Substitutions in a nanobody modelled against an acyl carrier protein

The target was an acyl carrier protein from Mycoplasmatota, with the sequence: MKKLIYDKLRSFTNKSFKDDDDIYSIGIDSLDFVELITDVEEKYKIEITDEELLKVKTVKDVVDLIESKLQK

The starting binder was a nanobody of 125 residues, with the sequence: QVQLQESGGGLVQAGGSLRLSCAASGRTESIWMIGWFRQAPGKEREFVATIFWLFGDTYYTDSVKGRFTISRDNAKNTVYLQMNSLKPDDTAVYYCAASVSLRAPFDSPGGYAYWGQGTQVTVSS

Predicted starting complex, target first:
Amino acid sequence: MKKLIYDKLRSFTNKSFKDDDDIYSIGIDSLDFVELITDVEEKYKIEITDEELLKVKTVKDVVDLIESKLQK
Amino acid sequence: QVQLQESGGGLVQAGGSLRLSCAASGRTESIWMIGWFRQAPGKEREFVATIFWLFGDTYYTDSVKGRFTISRDNAKNTVYLQMNSLKPDDTAVYYCAASVSLRAPFDSPGGYAYWGQGTQVTVSS
């Protein structure tokens, strides 16, 4: 799942990034972020709340949040 | 909750400039975006500009692109609308608004939960 999320993020930005990078500073915009979250929710039939999204800070946080929803 | 207070409106001649301020207070950590809307007499409230709080990306209605700039001062929880090359058609009450949802439509009043009281901008010919 990490590779799929990274591939989607790479579709939005030319900047390189890694797990520890601030997700808000890797060159994606708010519409890109919403697209990522919505696509993942639809594909895997999961729900991610705005409250959970507000806690995200790094690229790793996005991956960890999505994976935690898949292990229900 | 979130409280918003606009300031900086006034009377200005066409071609002039004004800077509006929107000071946010309360639970500002839950804000995803702050936008500016305007309402002229007899018209519906229309989208002007929005800045996303965490990403910093900005969006404008076509009629103000190149003339208006929305910006944010992170230290003050304050959003600015710099309005240049003002036209009589820009005359309206300007409102700032805050959304607490990233997924709300940024260009519609319905996407915003909290509103300021408005500040009058009048552009004379």

The site comprised a largely hydrophobic helical surface of the target (Leu31, Phe33, Val34, Ile37, Leu53 and Leu54), the polar residues Ser30, Thr38, Glu41 and Asp50, and loop residues including Tyr24, Ile28, Asp29 and Ile48. The nanobody's CDR2 lay around target residues 24 to 33, its CDR3 reached Glu41 and Asp50, and Trp32 of CDR1 rested against the target's Leu53 and Leu54. Numbering is sequential along each chain and follows no antibody scheme. All structures and outcomes here were computed, and none came from an assay. Each variant was made from, and compared with, the best design so far, termed the template. Substitutions always refer to the binder.

The first variant, Arg103Tyr in CDR3, ranked higher than the starting design and became the template. Arginine had formed salt bridges with target Glu41 and Asp50 and a hydrogen bond to the backbone of Ile48. Tyrosine kept that bond, hydrogen-bonded to Glu41 and lay against Ile37, Thr38, Asp50 and Leu53, while the backbone of binder Leu102 gained a hydrogen bond to Asp50. A ring with a polar tip apparently suited this partly hydrophobic surface better than a positive charge did.

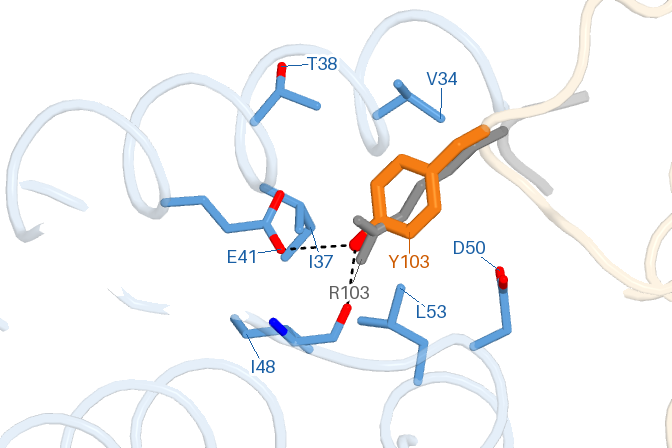
Arg103Tyr near target Ile37, Glu41, Ile48 and Asp50, with the old side chain in gray, the new one in orange and target residues in blue. In every panel, a dashed line is a polar contact in that particular model; the discussion ignores those that don't recur across predictions.

Ser30Gly in CDR1 with Ser101Asp in CDR3 ranked far lower. Binder residue 30 only grazed target Leu54, before and after. Ser101, however, had hydrogen-bonded to target Asp50, and aspartate replaced that bond with a probably repulsive pairing of negative charges.

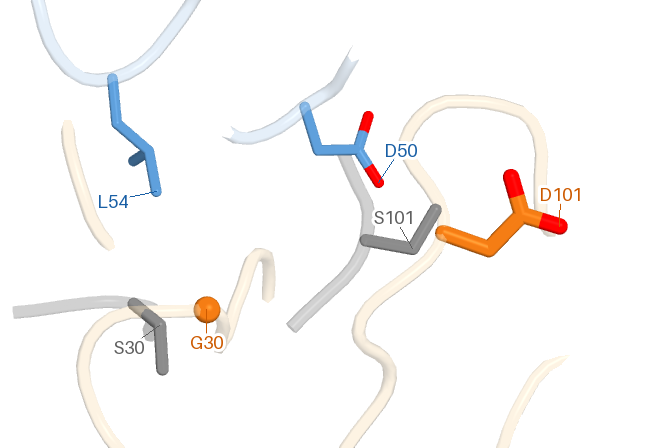
Ser30Gly and Ser101Asp with target Leu54 and Asp50.

Phe55Lys in CDR2 was predicted to bind far more weakly. The phenylalanine had nestled among target Tyr24, Ile28, Asp29, Ser30 and Phe33, and with lysine the complex could not be modelled reliably. A flexible, charged chain was presumably a poor replacement for a ring in this pocket.

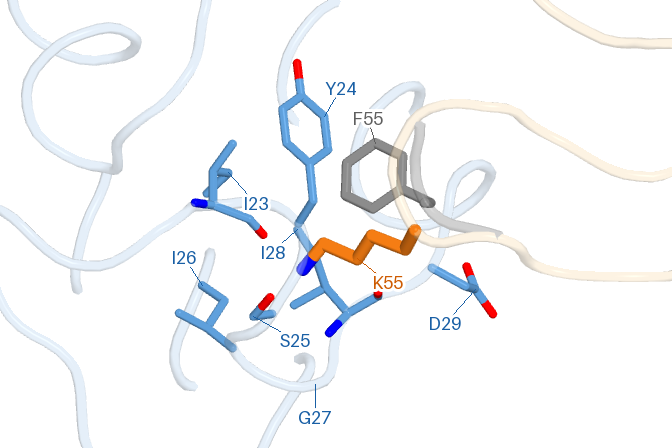
Phe55Lys, overlaid on the template's pose, near target Tyr24, Ile28 and Asp29.

Asp57Gly, also in CDR2, was predicted to be strongly deleterious and left the binder's placement uncertain. Aspartate had hydrogen-bonded to both the backbone and the side chain of target Ser30. Glycine has no side chain to do this, and the bonds seemed to matter more than relief from the nearby like charge of target Asp29.

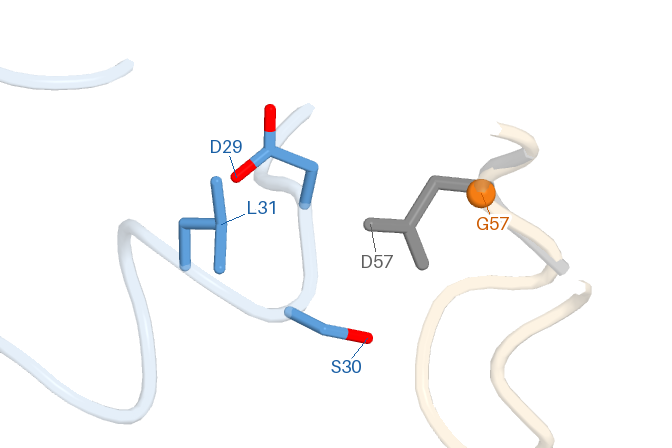
Asp57Gly, overlaid on the template's pose, beside target Asp29, Ser30 and Leu31.

The variant combining Ser30Gly with Phe106Ile in CDR3 ranked far below the template. Phe106 had leaned against target Leu31, whereas the smaller isoleucine made no consistent contact. Binder Trp32 also lost its contact with target Asp50, and Tyr103 its hydrogen bond to Glu41.

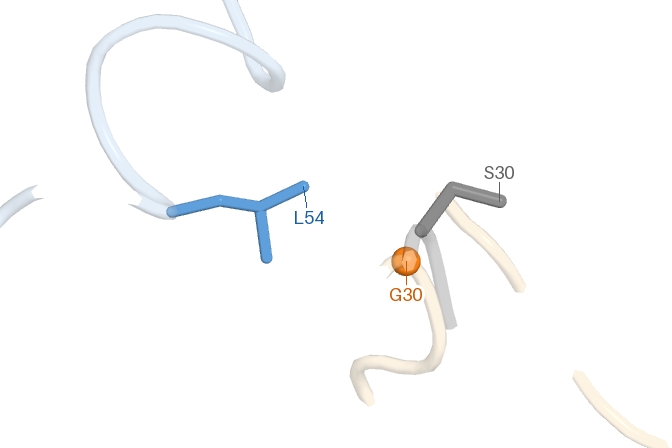
Ser30Gly, from the variant that also carried Phe106Ile, with target Leu54.

Ser30Gly alone was predicted to be neutral, and the template was retained. Serine and glycine both made only marginal contact with target Leu54. This pointed to Ser101Asp and Phe106Ile as the main causes of the losses in the earlier pairs.

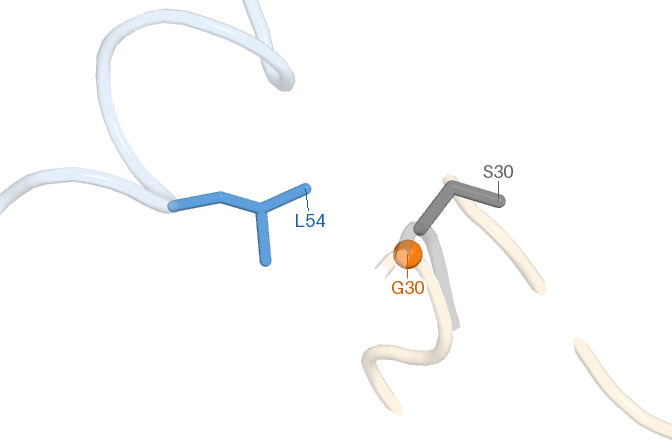
Ser30Gly with target Leu54.

Asp57Asn together with Val100Pro in CDR3 ranked far lower and gave no dependable model of the complex. The amide may have been a poorer acceptor than aspartate for hydrogen bonds from target Ser30. Val100 had only brushed target Asp50, but proline could have distorted the loop, so the two effects could not be separated.

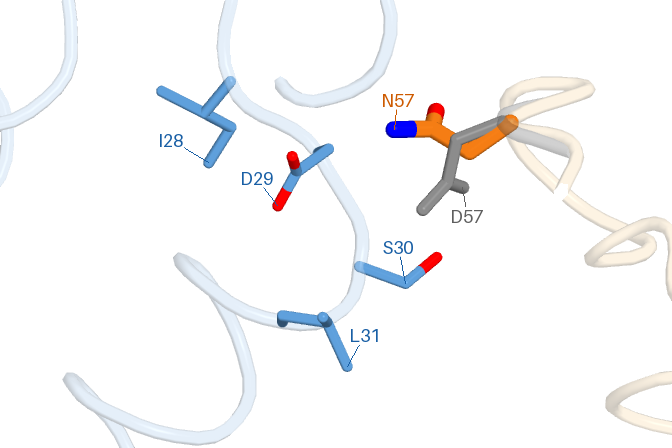
Asp57Asn, overlaid on the template's pose, near target Asp29, Ser30 and Leu31.

Ile31Gly in CDR1 with Phe52Leu in CDR2 was predicted to bind much more weakly, again without a reliable placement. Phe52 had rested against target Ser30, while Ile31 had no consistent contact with the target. Glycine may have loosened CDR1, but the contacts did not establish which substitution was responsible.

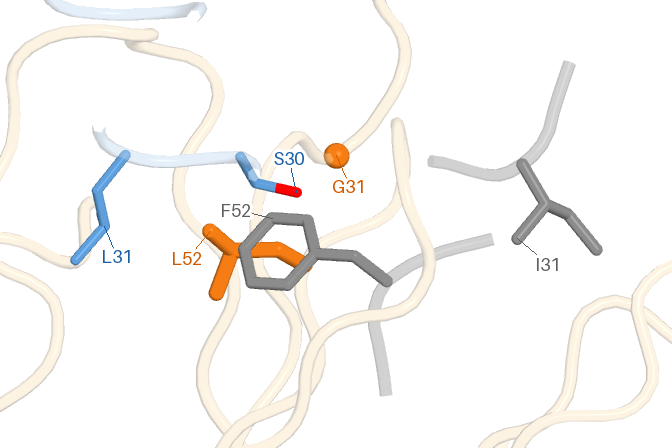
Ile31Gly and Phe52Leu with target Ser30 and Leu31.

Leu54Tyr in CDR2 with Leu102Ile in CDR3 ranked higher, and both were carried into the new template. The binder's tyrosine kept the leucine's contact with target Tyr24 and also reached the target's Leu54. Isoleucine preserved the contacts with Phe33 and Val34 and the backbone hydrogen bond to Asp50, although Tyr103 lost its bond to Glu41. The longer reach of Tyr54 was a plausible source of the gain, but neither substitution was tested alone.

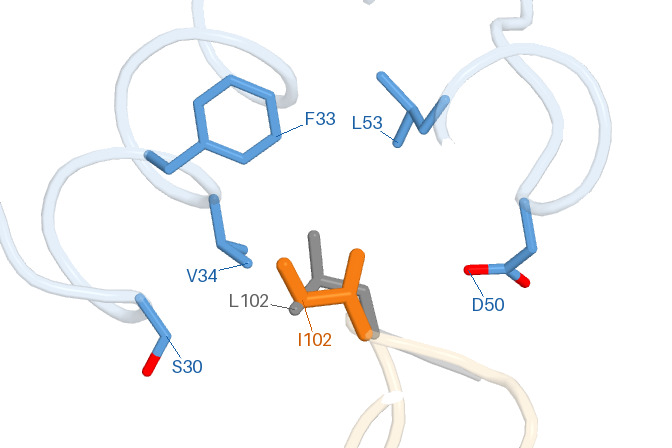
Leu102Ile near target Phe33, Val34, Asp50 and Leu53.

Glu29Asp in CDR1 with Phe52Thr was predicted to be highly deleterious. Either acid at binder position 29 merely grazed target Leu54, and threonine still touched target Ser30. Binder Asp57 lost its packing against that serine, but Tyr59 gained a hydrogen bond to it and Tyr103 regained its bond to Glu41. These mixed changes did not explain so large a fall.

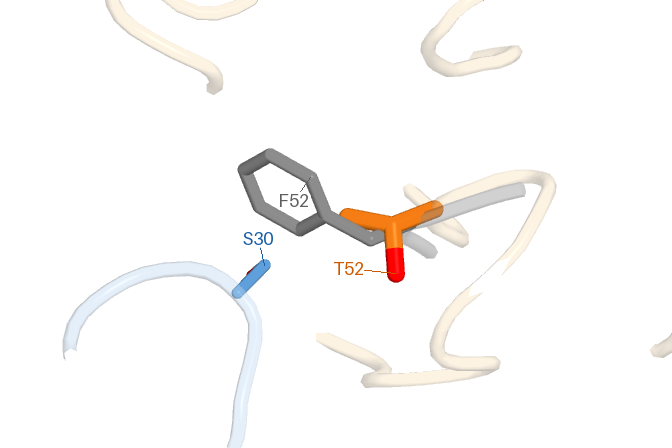
Phe52Thr beside target Ser30.

Restoring two starting residues, through Ile102Leu and Tyr103Arg, was predicted to weaken binding. Arginine recovered its salt bridges with target Glu41 and Asp50 and touched Val34, but gave up the ring's contacts with Ile37, Thr38 and Leu53. Residue 102 lost its backbone hydrogen bond to Asp50. The result agreed with the earlier preference for tyrosine at 103.

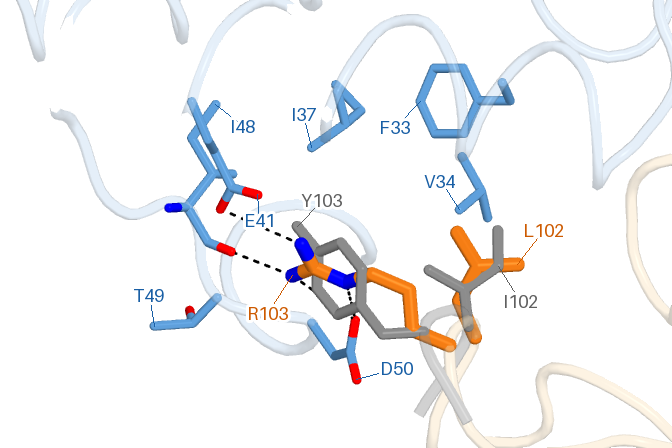
Ile102Leu and Tyr103Arg among target Phe33, Val34, Ile37, Glu41 and Asp50.

A variant with Tyr54Val and Ile102Phe ranked far lower. Valine still met target Tyr24 but fell short of target Leu54. Phenylalanine added contacts with Ile37 and Leu53, yet target Asp50 lost its hydrogen bond from binder Ser101 and its contact with Tyr103. The bulkier ring may have displaced its neighbours, or the smaller residue at 54 may have been the greater cost.

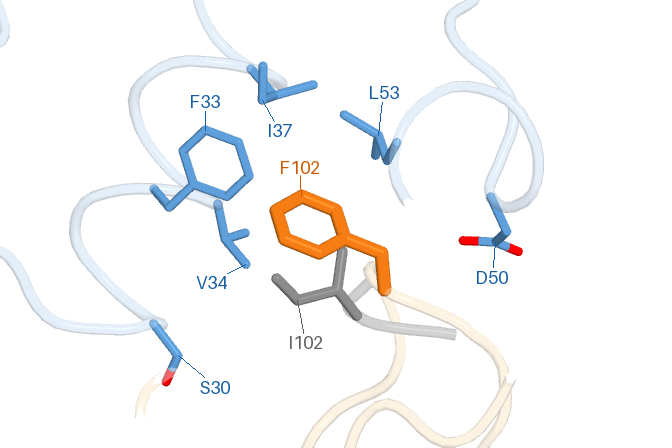
Ile102Phe near target Phe33, Val34, Ile37 and Leu53.

Tyr54Ser with Ser101Gly was predicted to bind far more weakly. Serine touched target Tyr24 without reaching target Leu54, and glycine could not make the side-chain hydrogen bond to Asp50. Binder Trp32 shifted from the target's Leu53 and Leu54 to Phe33. The loss of the ring or added flexibility in CDR3 could each have contributed.

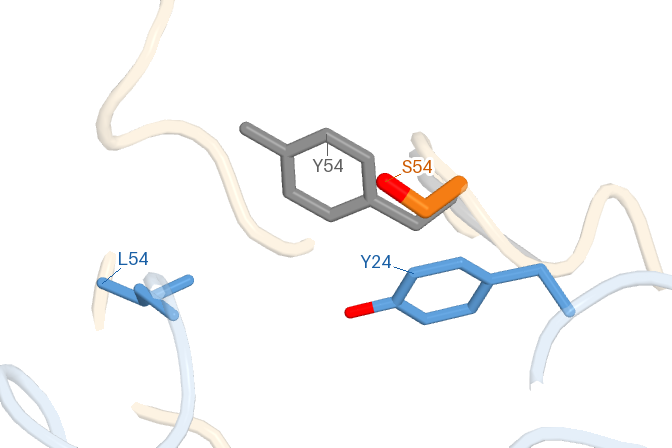
Tyr54Ser with target Tyr24 and Leu54.

Phe55Trp and Tyr59Thr, both in CDR2, together ranked much lower. Tryptophan kept most of the phenylalanine's contacts, exchanging packing against target Ile28 for a hydrogen bond to its backbone. Threonine lost the tyrosine's contact with target Leu31, and binder Asp57 no longer sat snugly against Ser30. Uncovering Leu31 was a possible cause, as was crowding by the larger ring.

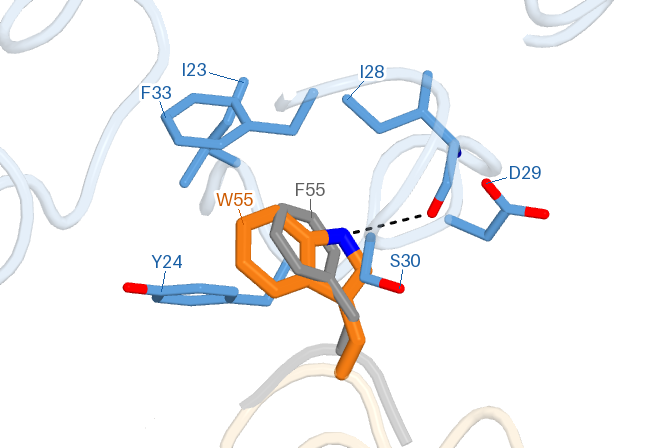
Phe55Trp among target Tyr24, Ile28, Asp29, Ser30 and Phe33.

Arg27Tyr in CDR1 with Phe55Thr was predicted to be strongly deleterious, and the binder could not be placed with confidence. The pair removed both a salt bridge from Arg27 to target Glu51 and the ring between target Tyr24 and Phe33. The outcome resembled that of Phe55Lys, although the salt bridge may also have counted.

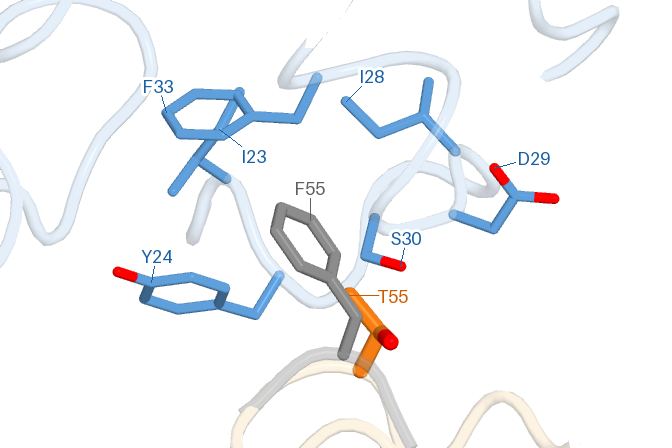
Phe55Thr, overlaid on the template's pose, near target Tyr24, Ile28 and Phe33.

Phe52Ala with Val100Ser was predicted to bind more tightly, and this variant became the template. Alanine largely withdrew from target Ser30, and Ser100 only brushed target Asp50 and Leu54. Binder Trp32 left Leu53 and settled against Ser30 and Phe33, while Ile102 gave up Phe33 and gained packing against Asp50. Ser101 lost its hydrogen bond to Asp50. Alanine may have freed room for Trp32 that leucine and threonine did not, but each of those three residues was tested alongside a different second substitution.

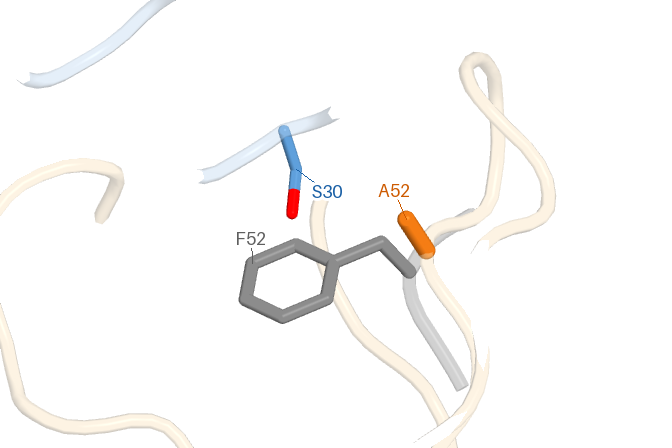
Phe52Ala beside target Ser30.

Ser101Lys ranked about level with the template and was not carried forward. Serine now made only slight contact with target Asp50, and lysine did the same. No salt bridge formed, which probably explains why the opposite charge brought no benefit.

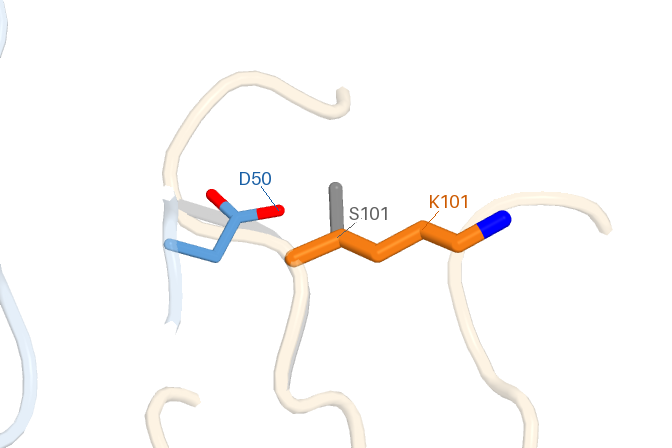
Ser101Lys near target Asp50.

Ser101Arg with Tyr103Val ranked far lower. Arginine hardly engaged target Asp50. Valine touched only Val34 and Thr38, losing the tyrosine's contacts with Ile37, Asp50 and Leu53 and its hydrogen bonds to Glu41 and Ile48, and binder Trp32 lost contact with target Ser30. Since lysine had been tolerated at 101, removal of the tyrosine was the likelier cause.

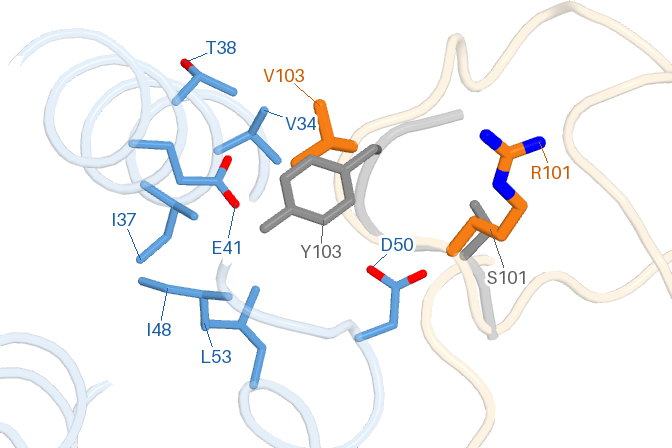
Ser101Arg and Tyr103Val with target Val34, Ile37, Thr38, Glu41 and Asp50.

The best design overall carried Phe52Ala, Leu54Tyr, Val100Ser, Leu102Ile and Arg103Tyr. It ranked far higher than the starting design, and its interface was predicted with confidence. Its sequence was: QVQLQESGGGLVQAGGSLRLSCAASGRTESIWMIGWFRQAPGKEREFVATIAWYFGDTYYTDSVKGRFTISRDNAKNTVYLQMNSLKPDDTAVYYCAASSSIYAPFDSPGGYAYWGQGTQVTVSS

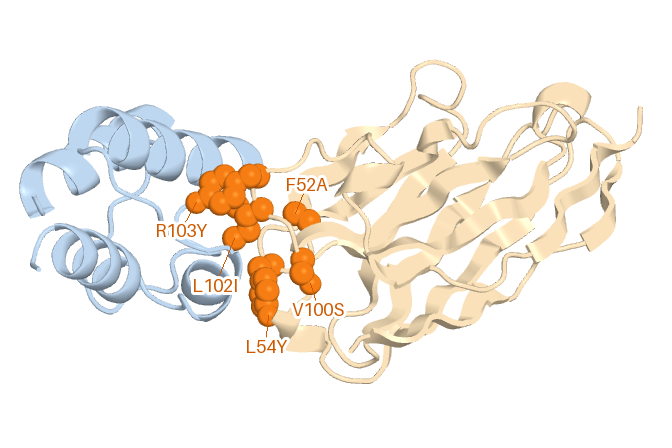
The final complex, with the target in pale blue, the binder in pale orange and side chains that differ from the start as orange spheres.

The predictions favored a binder that covered this target's hydrophobic patches with aromatic rings and placed hydrogen bonds at their edges. The clearest preferences, each backed by a single substitution, were for phenylalanine at 55 between target Tyr24 and Phe33, aspartate at 57 bonded to target Ser30, and tyrosine at 103, lying against Ile37 and Leu53 while bonding to Glu41 and the Ile48 backbone. Paired substitutions suggested that the rings of Tyr59 and Phe106 were needed over target Leu31. They also supported tyrosine at 54 beside target Tyr24, a medium-sized aliphatic residue at 102 with its backbone bonded to Asp50, and alanine at 52 with serine at 100, a combination in which Trp32 met target Ser30, Phe33 and Leu54.

The predictions disfavored an acid at 101 beside target Asp50, the loss of the aspartate at 57, and small or charged replacements for the rings at 55 and 103. Positive charge aimed at the target's acids gave no advantage at 101 and ranked below tyrosine at 103, so shape and well-placed hydrogen bonds appeared to matter more here than opposite charge.